Editing a minibinder against a Polaromonas adhesin-like protein

The target is a surface-adhesin protein E-like domain-containing protein from an unclassified Polaromonas.

Target sequence: MGRQAVTGQALAMSPIRAAWISCTLALAAAPGLAASSWLALVGDPANPAADYIEFDPASLAQENGLPVLSIRVSRVLARTTKEGIVFRSFESTVAVDCRQASARFVRASFYAEPGFKGQPFRTVTFGPADVRPMAFREIQGAPTQRVVRAACRHSAVKSLE

Starting binder sequence: GLTRAQYLRFVRLFYKGQKEIRAELAAKGLTVPGYPLADIFDDLLEEMQKLMKKKGLSEEEAGKKVMKKLRKKMEKIAKKEAKKAAKKAA

Backbone model:
Amino acid sequence: MGRQAVTGQALAMSPIRAAWISCTLALAAAPGLAASSWLALVGDPANPAADYIEFDPASLAQENGLPVLSIRVSRVLARTTKEGIVFRSFESTVAVDCRQASARFVRASFYAEPGFKGQPFRTVTFGPADVRPMAFREIQGAPTQRVVRAACRHSAVKSLE
Amino acid sequence: GLTRAQYLRFVRLFYKGQKEIRAELAAKGLTVPGYPLADIFDDLLEEMQKLMKKKGLSEEEAGKKVMKKLRKKMEKIAKKEAKKAAKKAA
């Protein structure tokens, strides 16, 4: 039964897309649809003096019956999470509940500078024991509801159901 | 609704179109703020689905119509922003 450890090593190399794709995409500069399709939900990405939120329509998918998508957020002022992470920007996978019109962060990667520059210095995953509801302080324009609307209108695409 | 492939082609079409239109407007000294584009994307995706499903247009025909609408919407927003800027300078 210690032979399950060998299976664990094989699982560590699998899924090959997660491990190998990450390495090869970083080295091979493979064309990524996600990198070219960010659209602003709130604010203006060309204006570093303001908060802005973008989503990637190409990232929209279904996971466990819920729409998920990638967003990224740049803050004009540094913010501190409940974990004590001080950041200026982050990229996150979010899950949306279209019936309750709410969203939660599933995973977030934090950057010290605005505009997602450089490498993230910290990545956090929010599991069932640590649900992180989406809320934005001091950003105008109902940002959470804009994320919900984007996910829920796009989830009518048949291939996502 | 759209297939995944059709959806991704629309995403590419919209993203390329809005970049081109922004460049054209910038050459005229006009800007479009970022936040309206997500709403426009939603509306034009719905319009694309309606054109293909209810009016029987091909993907190419529907794409051309929605991109013409994108241009009109962005131009209207740019003119409104220019009027706001002129009032604040006064």
């Amino acid at each position: 039964m210690g032979r399950q450890a060998v299976t664990g090593q094989a699982l560590a190399m699998s899924p090959i897309r997660a491990a190998w794709i990450s390495c090869t995409l970083a080295l091979a500069a493979a064309p990524g649809l996600a990198a070219s399709s960010w659209l602003a939900l709130v604010g203006d990405p060309a204006n570093p003096a303001a908060d802005y939120i973008e989503f990637d329509p190409a990232s929209l998918a279904q996971e466990n019956g819920l729409p998920v998508l990638s967003i990224r957020v740049s803050r004009v002022l540094a913010r501190t999470t409940k974990e004590g992470i001080v950041f200026r920007s982050f990229e996150s996978t979010v899950a949306v509940d279209c019936r309750q019109a709410s969203a939660r962060f599933v995973r977030a990667s934090f950057y010290a500078e605005p505009g997602f520059k450089g490498q993230p210095f910290r990545t956090v995953t929010f599991g069932p024991a640590d649900v992180r509801p989406m809320a934005f302080r001091e950003i105008q324009g109902a940002p959470t509801q804009r994320v919900v609307r984007a996910a829920c209108r796009h989830s009518a695409v048949k291939s996502l159901e | 609704g759209l297939t995944r492939a059709q959806y991704l082609r629309f995403v590419r079409l919209f993203y390329k179109g809005q970049k081109e239109i922004r460049a054209e407007l910038a050459a005229k000294g006009l800007t479009v703020p970022g936040y309206p584009l997500a709403d426009i994307f939603d509306d034009l995706l719905e319009e694309m689905q309606k054109l293909m499903k209810k009016k029987g247009l091909s993907e190419e025909e529907a794409g051309k119509k929605v991109m013409k609408k994108l241009r009109k919407k962005m131009e209207k927003i740019a003119k409104k922003e220019a009027k706001k800027a002129a009032k604040k300078a006064a």

All structures and effects on binding described here are computed predictions, and none is a laboratory measurement.

The first trial places L45K and E46Q in the binder's second helix, and the predicted affinity stays about where it was. L45 has no steady contact, and the lysine only grazes target H154. Q46 turns a faint contact with target R153 into a hydrogen bond, without evident benefit. The starting design remains the current lead.

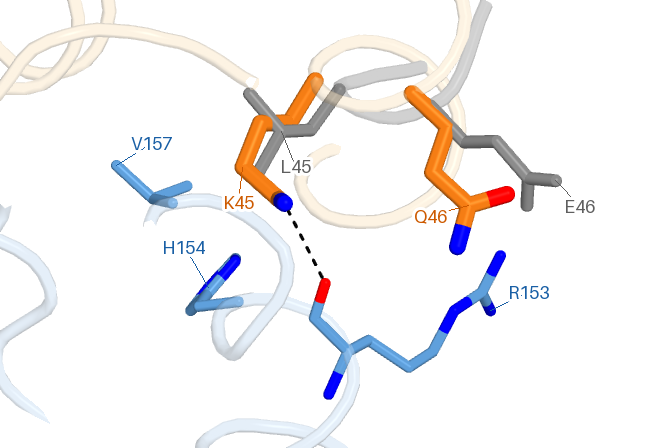
L45K and E46Q near target R153, H154 and V157, with old side chains gray, new ones orange and target residues blue. Each close-up shows one of several predicted models, with close polar atoms joined by dashes; the description keeps to bonds found in a majority of the models.

With R4K, in the first helix, predicted binding holds steady. R4 hydrogen-bonds to the backbone of target A58 and L60, whereas lysine merely brushes L60, V157 and S159. The arginine's bonds therefore seem dispensable here, but the edit is not kept.

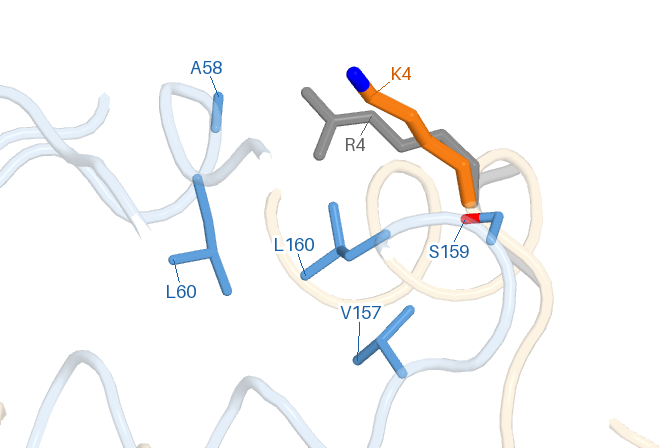
R4K beside target A58, L60 and S159.

If the binder takes on Y35F and E46D, its engagement with the target will likely be preserved. In the binder's loop, Y35 rests against target V42 and shares a backbone hydrogen bond with G43, while F35 makes only glancing contacts. D46 gains a salt bridge to target R153. The loss and gain may cancel, or both may be minor, and the current lead stands.

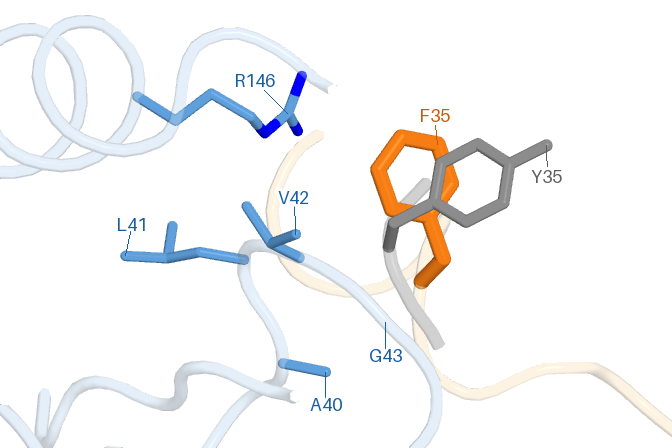
Y35F near target L41, V42 and G43.

The combination of Y7S, D39F and L45H is predicted to be strongly unfavorable. The variant cannot be placed reliably on the target. Serine removes the first-helix ring that lies against target P57 and V157, and phenylalanine removes the second-helix charge that pairs with target R146 and R149. Either loss could matter, and neither can be separated from L45H.

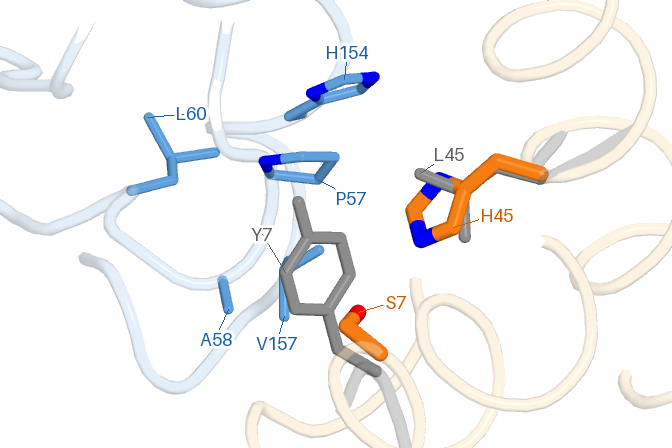
Y7S and L45H, overlaid on the current lead's pose, near target P57, H154 and V157.

With V32I, A38K and D42L, the predicted affinity falls. The first edit loses a faint loop contact with target D44. In the second helix, K38 still touches target L41 but brings a positive charge against R146, which may be costly. L42 trades a salt bridge to target R149 for packing against R149, A150, R153 and H154. No single edit can be blamed.

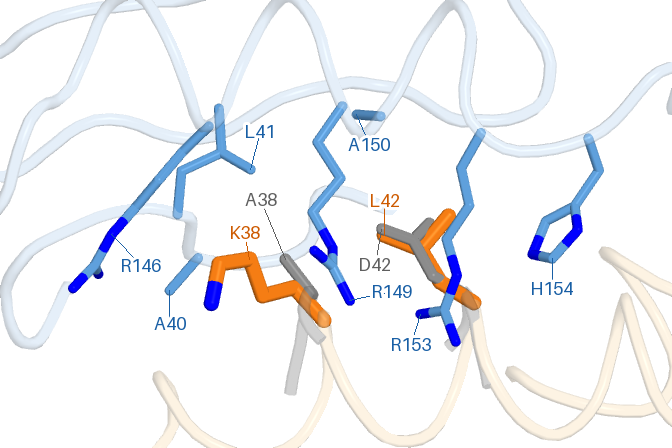
A38K and D42L among target L41, R146, R149 and R153.

With Y7R, modelled binding weakens sharply, and no dependable binding position emerges. Y7 packs against target P57 and V157 and hydrogen-bonds to the backbone of P57. Aromatic rings stack well on proline, and a flexible, charged arginine is probably a poor substitute. This edit comes alone, so it shows that the position matters.

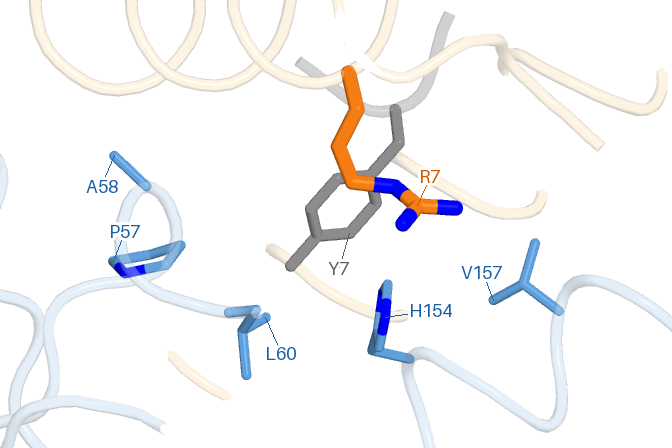
Y7R beside target P57 and V157.

If the binder takes on D43W, in the second helix, its engagement will likely be enhanced. D43 forms salt bridges with target R149 and R153, whereas tryptophan makes no lasting contact with the target. The contacts do not explain the gain, although they show that these salt bridges can be spared. This variant becomes the current lead.

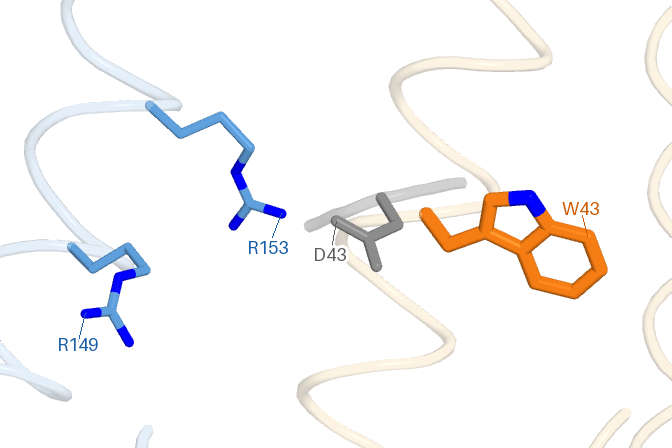
D43W near target R149 and R153.

The first-helix pair L8E and F14H is strongly unfavorable in the prediction. L8 packs against target A58, a contact that glutamate loses. H14 still meets L39 on a target strand, but is smaller and more polar than phenylalanine. Binder L45 gains packing on target H154, yet making this nonpolar face more polar appears to cost much more.

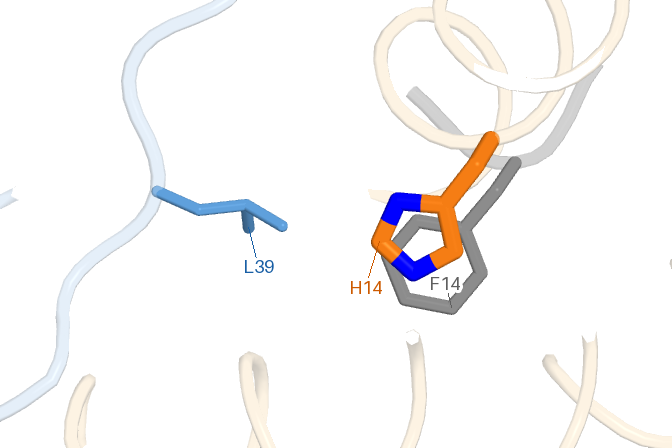
F14H beside target L39.

With R4G and Y7H, the computed affinity drops steeply, leaving the binding position uncertain. Glycine removes the side chain that bonds to the backbone of target L60 and L160, and may also loosen the helix. Histidine offers target P57 a smaller, more polar ring than tyrosine. The result fits a need for Y7 without isolating it.

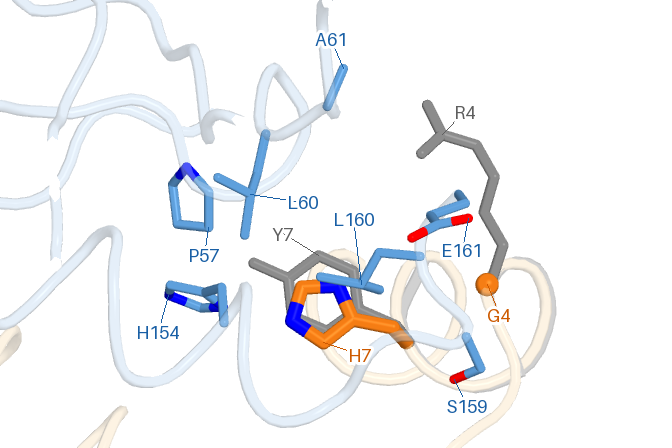
R4G and Y7H, overlaid on the current lead's pose, near target P57, L60 and L160.

With R4F, D39Q and L45Y, predicted binding weakens greatly. No reliable complex forms in the model. Phenylalanine cannot make the side-chain hydrogen bonds of R4, glutamine cannot keep the salt bridge to target R146, and tyrosine adds bulk near target H154. Y7 is intact, so it is evidently not sufficient by itself.

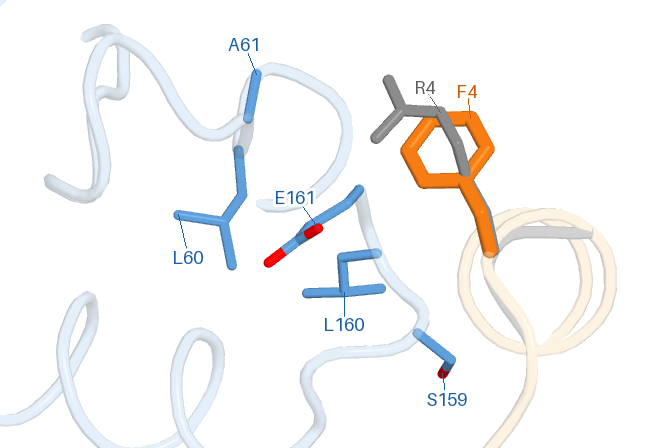
R4F, overlaid on the current lead's pose, near target L60 and L160.

If the binder takes on R4K, Y7G and A38L, its engagement will likely be severely impaired. The model finds no convincing placement. Since R4K was tolerated earlier, suspicion falls on glycine, which strips the ring from target P57, and on leucine, which may crowd the spot where A38 meets target L41.

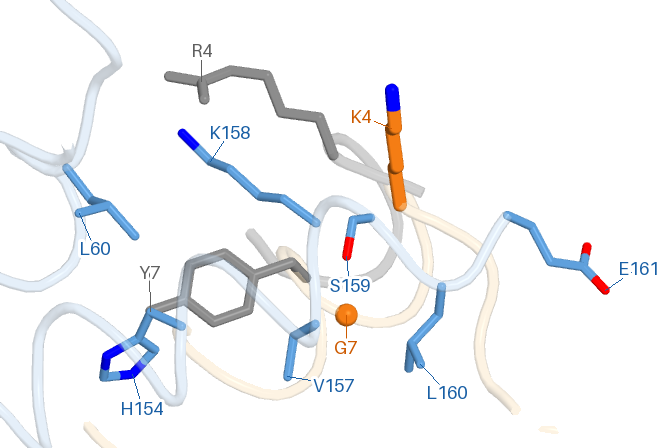
R4K and Y7G near target L60, V157 and L160.

Together, Y15F and D42L are predicted to be favorable. In the first helix, Y15 touches target S36 and S37, while F15 settles against S37, W38, L39 and P57, a largely nonpolar patch that may suit a ring without a hydroxyl. D42 now only packs on target R153, and leucine instead lies against R149 and A150. Binder E46 gains a salt bridge to target R153, while binder F41 loses contact with H154. Both edits enter the current lead with shared credit, suggesting that D42L was not the main problem in its earlier combination.

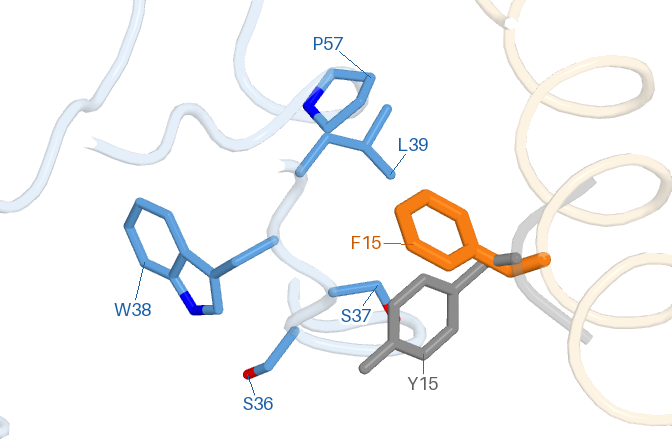
Y15F among target S37, W38, L39 and P57.

With R4L, A38L and D39Y, the predicted affinity falls a long way. L4 loses the hydrogen bond to the backbone of target L60. L38 keeps target L41 and F55 but also reaches R146, and Y39 replaces salt bridges to target R146 and R149 with a hydrogen bond to R146. The binder shifts, and its E46 parts from target R153. Extra bulk and lost charge are both plausible causes.

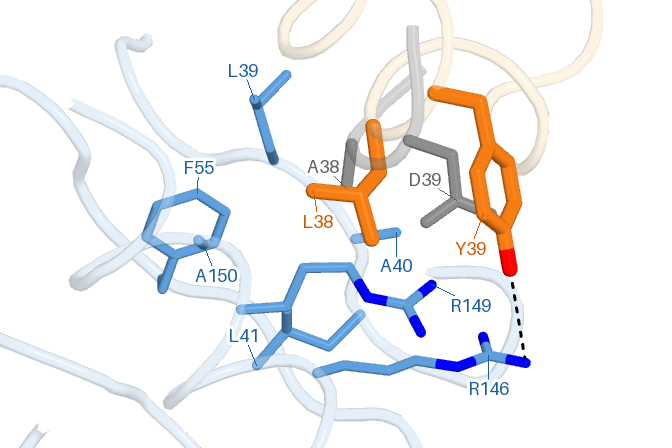
A38L and D39Y near target L41, F55, R146 and R149.

With Y7F and F41R, computed binding weakens drastically, and the binder has no trustworthy placement. F7 retains the ring but lacks the hydroxyl for bonding to the backbone of target P57. In the second helix, F41 sits against target L39, F55 and P57, a nonpolar surface where arginine's charge would be poorly accommodated. The hydroxyl's own contribution thus remains unresolved.

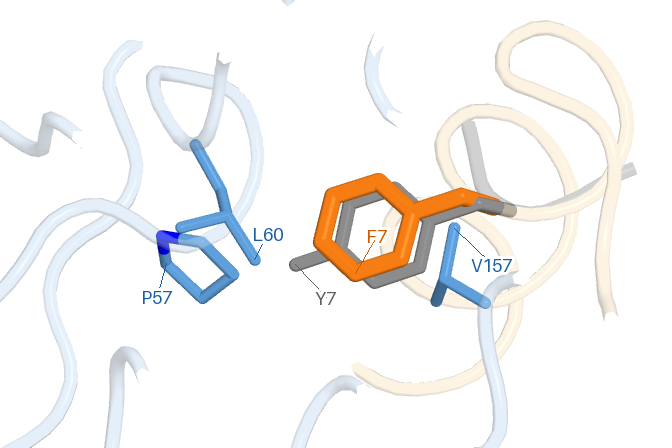
Y7F, overlaid on the current lead's pose, beside target P57, L60 and V157.

If the binder takes on R12K and Y35E, its engagement will likely be preserved. Neither residue at position 12, in the first helix, holds a contact with the target. Glutamate, like Y35, only skims target A40 and G43, adding a light touch on R146. The current lead is unchanged.

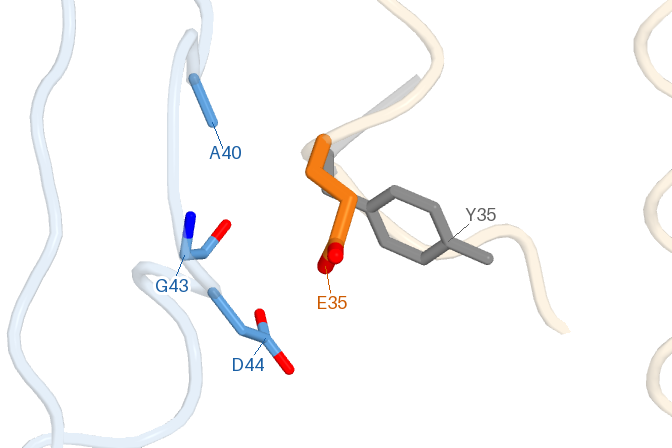
Y35E near target A40, G43 and D44.

Y35E alone has essentially no predicted effect. The glutamate packs against target G43, which tyrosine only grazes. This loop position seems to accept very different side chains, and the edit is not adopted in this trial.

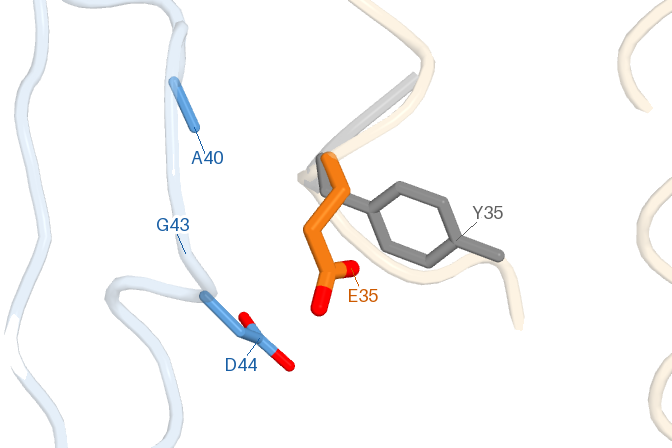
Y35E by itself near target A40, G43 and D44.

With G34A, Y35E and Q49S, the predicted affinity rises. A34 packs on target P45 and may stiffen the binder's loop. E35 lies against target G43 and D44, despite sharing the latter's negative charge. In the second helix, S49 exchanges a hydrogen bond to the backbone of target A156 for packing on that residue. Binder R4 and V11 gain contacts with target A58, and binder L45 with R153. Because Y35E alone was neutral, the gain probably involves G34A, Q49S or both. All three edits enter the current lead.

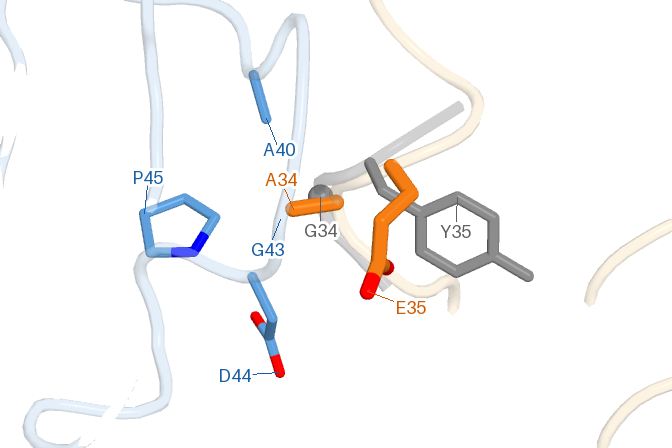
G34A and Y35E near target G43, D44 and P45.

With the reversal E35Y, predicted binding holds steady. Tyrosine removes the like-charge pairing with target D44 but only brushes A40 and G43, and binder V11 loses its contact with target A58. Glutamate thus appears unnecessary for the preceding gain, although the current lead retains it.

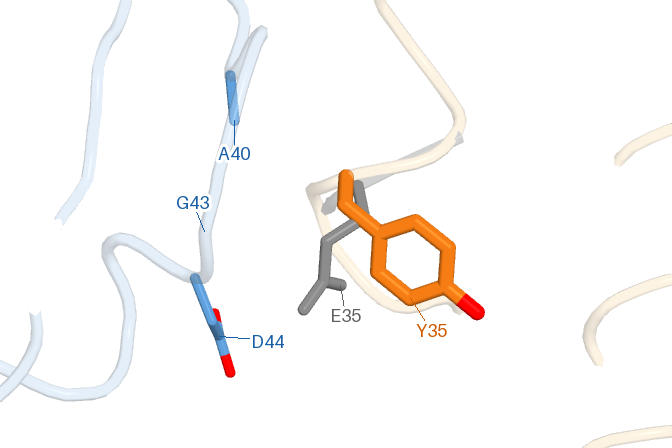
E35Y near target A40, G43 and D44.

The best design overall carries Y15F, G34A, Y35E, D42L, D43W and Q49S. It is predicted to bind far better than the starting design, with a confidently modelled interface.

Final binder sequence: GLTRAQYLRFVRLFFKGQKEIRAELAAKGLTVPAEPLADIFLWLLEEMSKLMKKKGLSEEEAGKKVMKKLRKKMEKIAKKEAKKAAKKAA

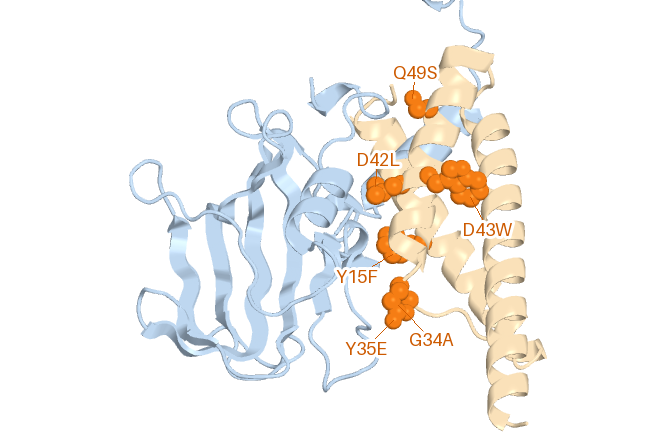
The final complex, with the target pale blue, the binder pale orange and side chains that differ from the start as orange spheres.

For this target, the predictions favor nonpolar coverage of the surface formed by its L39, F55, P57 and A58. Binder Y7 has the clearest support, since arginine alone there is very damaging and every variant lacking the tyrosine fares much worse. Binder L8, V11, F14, F15 and F41 complete this face, and combinations that put polar or charged residues at 8, 14 or 41 are disfavored.

Opposite the target's arginines, the predictions favor selective use of negative charge. Binder D39 pairs with target R146 and R149, and E46 with R153, while leucine suits binder position 42 and tryptophan outperforms aspartate at 43. Small residues appear suitable at binder positions 34, 38 and 49, position 4 accepts arginine or lysine, and position 35 is permissive. Removing the charge at binder position 39 or enlarging A38 is best avoided, though both cautions rest on trials with several edits.